# Nanobody recognition of PqqD

The target is bacterial pyrroloquinoline quinone biosynthesis protein D (PqqD).

Target sequence: MTASTQDLARPTLHRTFRLQWEASQQSWVLLYPEGMVTLNDSAAAILQRCDGSHTLDMLIDDLQAAFGVQGIAPEVHAFVKHAIERGWLV

Starting nanobody, numbered sequentially: EVQLVESGGGLVQPGGSLTLSCAASGSVSALNDMAWYRQAPGKKRELVAGISFIGRTNYADSVKGRFTISRDNAKNSVYLQMNSLRAEDTAVYYCAVLEIVNQRPTHWGQGTLVTVSS

Computed backbone of the complex, before any changes:
Amino acid sequence: MTASTQDLARPTLHRTFRLQWEASQQSWVLLYPEGMVTLNDSAAAILQRCDGSHTLDMLIDDLQAAFGVQGIAPEVHAFVKHAIERGWLV
Amino acid sequence: EVQLVESGGGLVQPGGSLTLSCAASGSVSALNDMAWYRQAPGKKRELVAGISFIGRTNYADSVKGRFTISRDNAKNSVYLQMNSLRAEDTAVYYCAVLEIVNQRPTHWGQGTLVTVSS
Repeated sequence: MTASTQDLARPTLHRTFRLQWEASQQSWVLLYPEGMVTLNDSAAAILQRCDGSHTLDMLIDDLQAAFGVQGIAPEVHAFVKHAIERGWLV
Repeated sequence: EVQLVESGGGLVQPGGSLTLSCAASGSVSALNDMAWYRQAPGKKRELVAGISFIGRTNYADSVKGRFTISRDNAKNSVYLQMNSLRAEDTAVYYCAVLEIVNQRPTHWGQGTLVTVSS
């Protein structure tokens, strides 16, 4: 188990990145000075809630309610961990 | 553990139609994208169609306009409607679950054979 030093209480998108809907690709993208990353729908939905106002539990509850799904906690935790490692979230 | 079971394959004439089904069981999250892949004899497995958790789809160019992927999250199932089948569609078709982070297949079904022949 990796150390808790990467566990953020209320994950927030790093200020160098911007989420934007890209109509030409029909997808959300994550913009930064050197380029962009095309996001799948799940990644976009998670990142949209990473605004510093949600704990992971609150974010998971919000996603489950918004999309009528259950049992997503492991996937959300895995995604957030990887996003922190990539420097997307602080 | 995740288990994926495909069904609906068989022998069909060119121009015909088939519907493939994939039932997922175990700890498959609704947030995971799902996809159909196929592997023809002597060839590498290739993506046929994918579908996101909200139902947004993508298709290989070779099947666009002929194949339709859909999912039913309540049944943990994904489907592939195949119309206007051609001999080159002959392959074993595999259902897959994709991890959110890298969109890589993490679990595969056993496959269902589709043969398109006169």

All structures and binding outcomes here are computed predictions, with no measurements behind them.

## 1. Leu31 and Ile100

With threonine in place of Leu31 and leucine in place of Ile100, the nanobody is predicted to bind far more weakly. Originally, Leu31 rests against the target's Ser42 and hydrogen-bonds to it through the backbone, while Ile100 meets the target's Phe79. The variant cannot be placed reliably, and the mutations' effects cannot be separated.

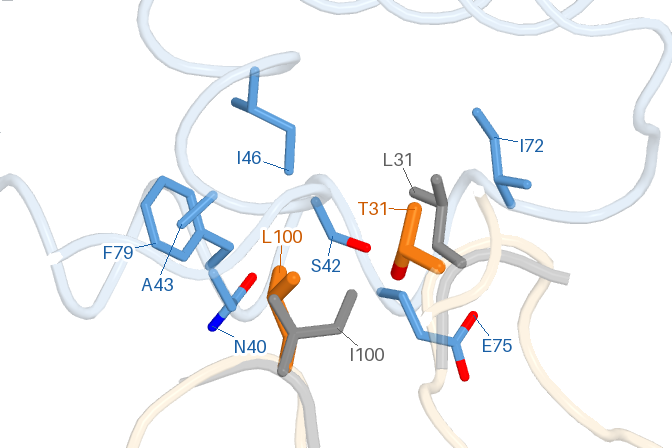
Threonine at 31 and leucine at 100, overlaid on the earlier pose near target Ser42 and Phe79, with old side chains gray, new ones orange and target residues blue. The close-ups each come from a single predicted structure, whose polar contacts are dashed; the text follows the consensus of the predictions, so the two can differ.

## 2. Asn32

Leucine in place of Asn32 lowers predicted affinity. The asparagine has no steady target contact and the variant's position is uncertain, so contacts do not explain the loss.

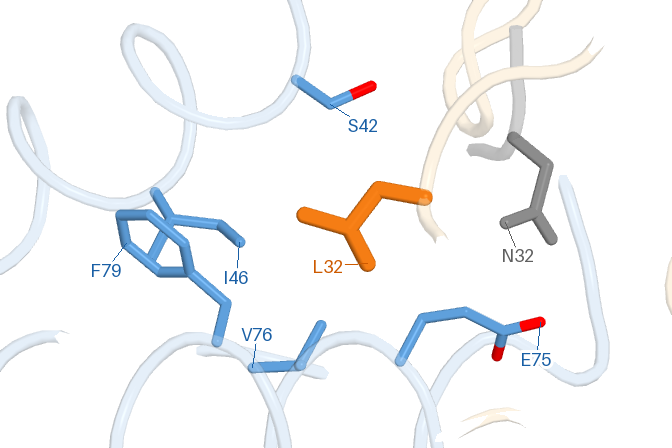
Leucine in place of Asn32, with target Ser42, Glu75 and Phe79.

## 3. Ala30 and Phe53

Aspartate in place of Ala30, with tyrosine in place of Phe53, scores below the starting design. Ala30 has no stable partner, whereas Phe53 lies against the target's Asp41, Ser42 and Phe67. Added polarity may suit this partly hydrophobic surface poorly, but no dependable complex emerges to show it.

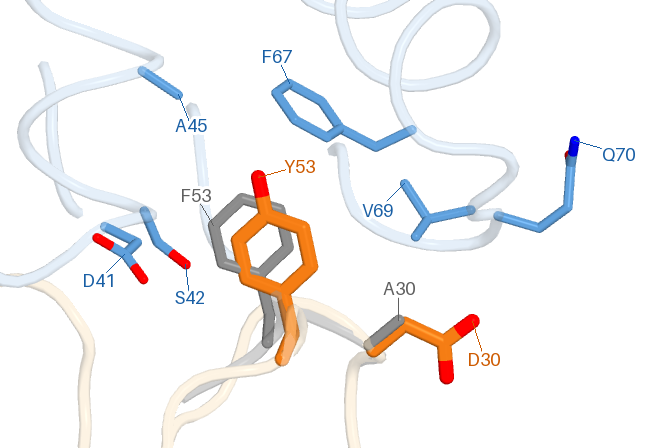
Aspartate at 30 and tyrosine at 53, with target Asp41, Phe67 and Val69.

## 4. Leu31 and Ile100

Lysine in place of Leu31 and aspartate in place of Ile100 are together predicted to be severely damaging. Charges replace the hydrocarbon touching the target's Ser42 and Phe79, and burying them would probably be costly, though the variant's placement is unresolved. The starting design remains the best design so far.

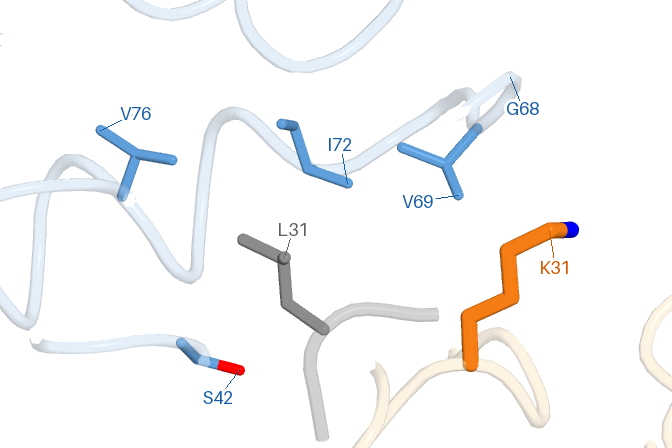
Lysine in place of Leu31, overlaid on the earlier pose near target Ser42, Val69 and Ile72.

## 5. Phe53 and Val101

A variant with leucine in place of Phe53 and isoleucine in place of Val101 is expected to be a stronger binder. Position 53 leaves the target's Asp41 and Ser42, keeps Phe67 and gains Val69. Where Val101 only grazes the target's Phe79 and Arg86, the larger isoleucine settles against Phe79 and Trp88. The nanobody's Asn73 also reaches target Val69. Better hydrophobic matching at either site could explain the gain, and both mutations are carried forward.

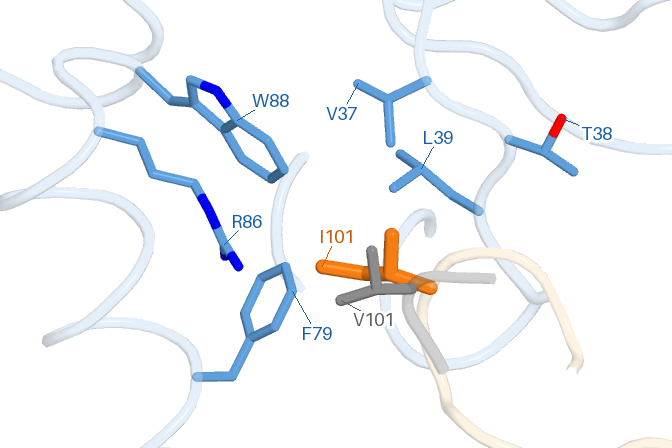
Isoleucine in place of Val101 near target Phe79 and Trp88, with the old binder overlaid on the new pose.

## 6. Asp33 and Arg56

With glutamine in place of Asp33 and histidine in place of Arg56, predicted affinity falls sharply. In the best design so far, Asp33 hydrogen-bonds to target Asn40. Arg56 forms a salt bridge with the target's Asp41, leans on its Trp21 and hydrogen-bonds to its Gln26 backbone. Histidine, shorter and mostly neutral, probably cannot do the same, but the variant has no reliable placement and either mutation may contribute.

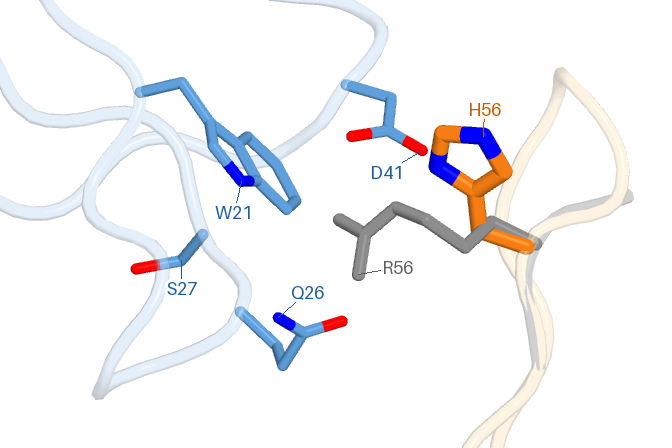
Histidine in place of Arg56, overlaid on the earlier pose near target Trp21, Gln26 and Asp41.

## 7. Leu31

Threonine in place of Leu31, now alone, scores far below the best design so far. There, leucine contacts the target's Ser42, Ile72 and Glu75, and its backbone hydrogen-bonds to Asn40 and Ser42. The variant has no clear binding geometry. Short, polar threonine may fill the site poorly, and could also account for much of the loss in variant 1.

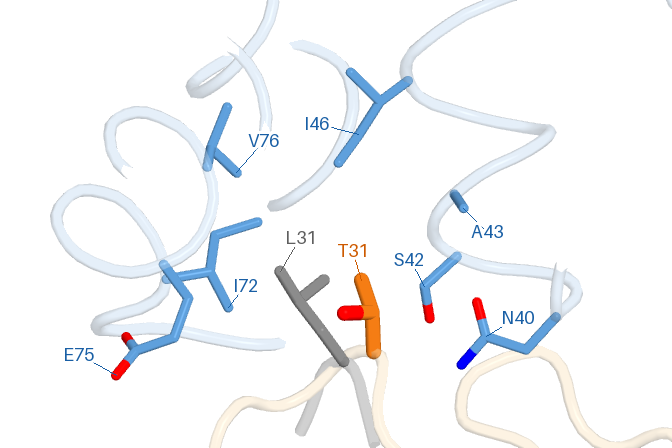
Threonine in place of Leu31, overlaid on the earlier pose near target Ser42, Ile72 and Glu75.

## 8. Leu31 and Asp33

Arginine in place of Leu31, with glutamate in place of Asp33, is expected to give a weaker binder. Arg31 gains a salt bridge to target Glu75 but loses leucine's packing and backbone hydrogen bonds, while Glu33 keeps the hydrogen bond to target Asn40. The nanobody shifts, giving Leu53 new contacts and drawing Arg56 off target Trp21. The gains apparently do not repay the losses.

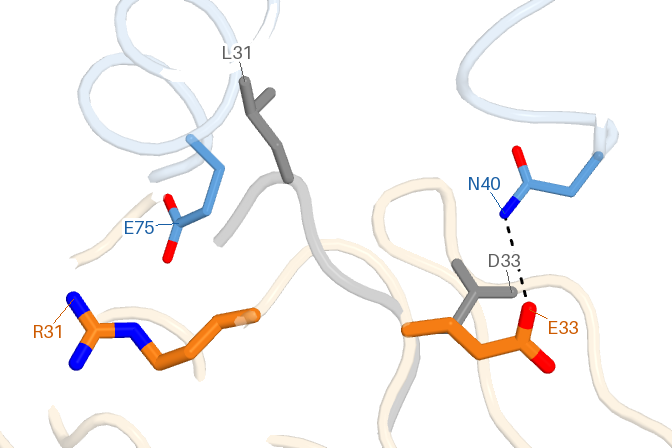
Arginine at 31 and glutamate at 33 near target Glu75 and Asn40, with the old binder overlaid on the new pose.

## 9. Ala30 and Thr106

Proline in place of Ala30 and serine in place of Thr106 are jointly predicted to be advantageous. Alanine only brushes the target's Ser42 and Ile72, whereas proline sits against Val69 and Ile72 and may also stiffen the loop. Asp33 loses some packing against target Asn40. Position 106 has no steady contact either way, so proline is the likelier contributor, though it is not tested alone. Both mutations are kept.

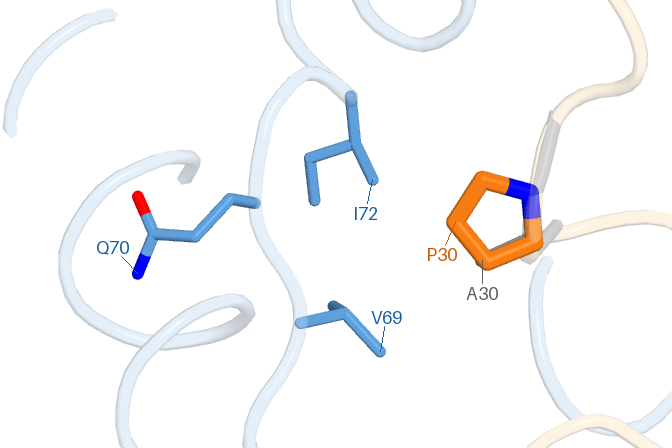
Proline in place of Ala30, with target Val69, Gln70 and Ile72.

## 10. Ile54

With arginine in place of Ile54, the nanobody is predicted to bind more weakly. Isoleucine touches the target's Asp41 and Phe67. Arginine keeps only Phe67 and forms no salt bridge, although Asp33 regains its packing against target Asn40. A compact nonpolar side chain seems to fit better, despite the nearby acid.

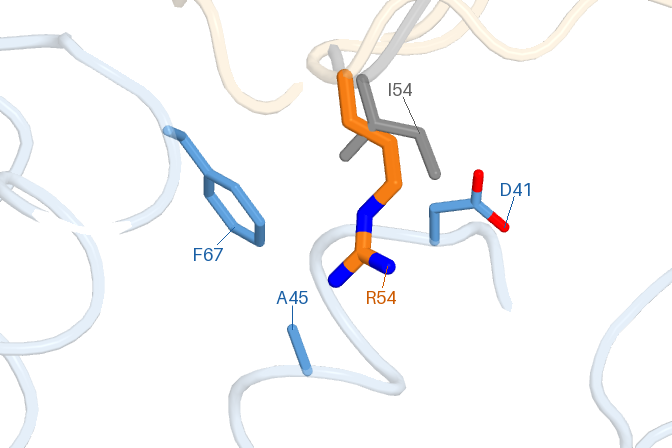
Arginine in place of Ile54, with target Asp41, Ala45 and Phe67.

## 11. Gln103

With leucine in place of Gln103, predicted affinity rises. Glutamine contacts only the target's Asn40, while leucine lies along Thr38, Leu39 and Asn40. It probably covers this stretch more fully, with no amide to strip of water. The mutation is carried forward.

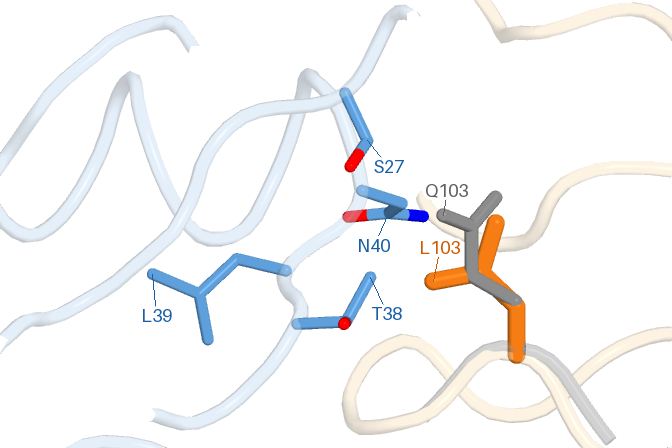
Leucine in place of Gln103, with target Thr38, Leu39 and Asn40.

## 12. Leu31 and Ile54

Tyrosine in place of Leu31, with phenylalanine in place of Ile54, scores far below the best design so far. The nanobody shifts, and Phe54 spreads over a target patch including Ile46, Leu63, Phe67 and Ile72. Tyr31, however, has no steady partner, and Ser29 and Pro30 lose their packing. Broader contact at 54 apparently cannot offset the release of this CDR1 segment.

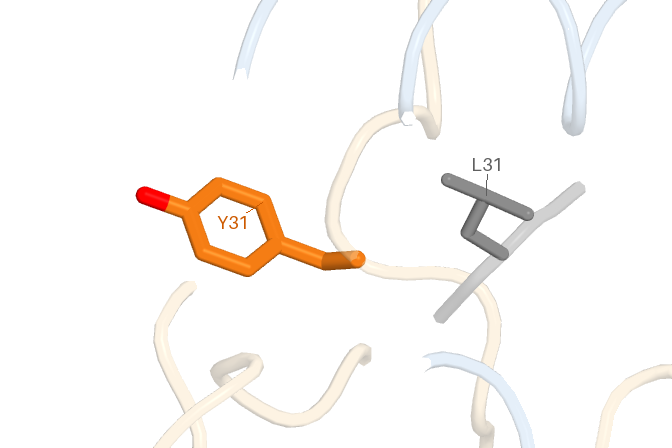
Tyrosine in place of Leu31, with the old binder overlaid on the new pose and no target residue close enough to draw.

## 13. Arg56 and Asn102

Glutamate in place of Arg56 and serine in place of Asn102 are expected to make a much weaker binder. The salt bridge to target Asp41 gives way to neighboring negative charges, and position 102 loses its backbone-to-backbone hydrogen bond with target Thr38. Both the repulsion and the lost bond plausibly contribute.

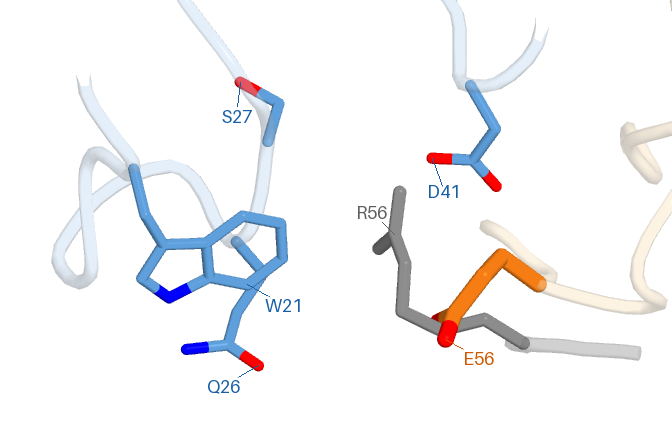
Glutamate in place of Arg56, with target Trp21, Gln26 and Asp41.

## 14. Asp33 and Leu103

Glutamate in place of Asp33, with glycine in place of Leu103, is predicted to be highly damaging. Glycine forfeits leucine's contacts with target Thr38, Leu39 and Asn40. The longer Glu33 hydrogen-bonds to the target's Asp41 backbone instead of Asn40, bringing like charges close. The nanobody's backbone bonds to Asn40 are also lost at Leu31 and rearranged at Ile100, suggesting disruption beyond the mutated sites.

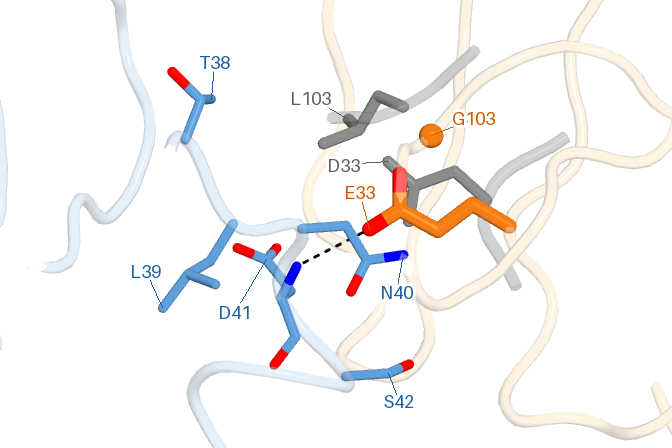
Glutamate at 33 and glycine at 103, with target Thr38 through Ser42.

## 15. Ser29

Glycine in place of Ser29 is predicted to be tolerated, leaving affinity about unchanged. Serine's packing against target Glu75 is exchanged for a backbone hydrogen bond to the same residue, apparently an even trade. The best design so far keeps serine.

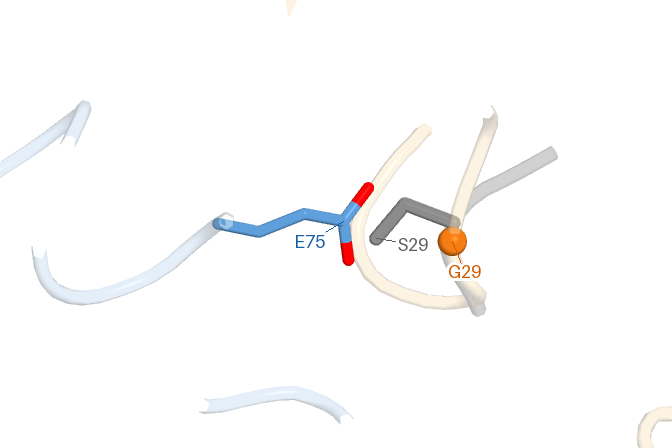
Glycine in place of Ser29, with target Glu75.

## 16. Ser29 and Arg56

With alanine in place of Ser29 and methionine in place of Arg56, predicted affinity falls steeply. Ala29 scarcely reaches target Glu75. Methionine touches target Asp41 but supplies neither the salt bridge nor the hydrogen bond to Gln26, and the nanobody shifts, losing Pro30's contacts. Since position 29 tolerates glycine, the missing arginine is the likelier cause.

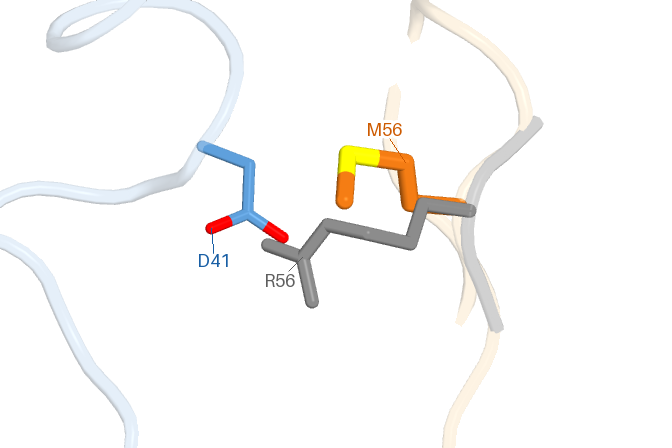
Methionine in place of Arg56 near target Asp41, with the old binder overlaid on the new pose.

## What the target wants from a binder

The best design overall is variant 11, which carries Pro30, Leu53, Ile101, Leu103 and Ser106. It is predicted to bind far more tightly than the starting nanobody, through a confidently modelled interface.

Final sequence: EVQLVESGGGLVQPGGSLTLSCAASGSVSPLNDMAWYRQAPGKKRELVAGISLIGRTNYADSVKGRFTISRDNAKNSVYLQMNSLRAEDTAVYYCAVLEIINLRPSHWGQGTLVTVSS

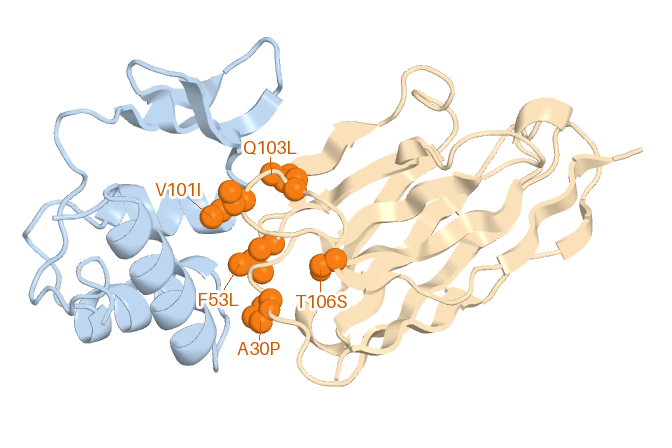
The final complex, with the target pale blue, the nanobody pale orange and side chains that differ from the start as orange spheres.

The predictions favor aliphatic side chains across the binding loops. In CDR1, Leu31 fits against the target's Ser42, Ile72 and Glu75, with Pro30 over Val69 and Ile72. In CDR2, Leu53 and Ile54 cover target Phe67. In CDR3, Ile100 and Ile101 meet target Phe79, Ile101 also reaches Trp88, and Leu103 follows target Thr38 to Asn40.

The favored polar contacts are specific: Arg56 and Ser52 with target Asp41, the short Asp33 with target Asn40, and backbone hydrogen bonds to the target's Thr38, Asn40 and Ser42.

Single mutations argue against threonine at 31, leucine at 32 and arginine at 54. Every variant replacing Leu31, Asp33, Arg56 or Ile100 is predicted to bind more weakly, although the last three change only alongside another mutation. The predictions also disfavor bringing acids close to target Asp41, or gaining a new contact at the expense of those around the nanobody's Leu31.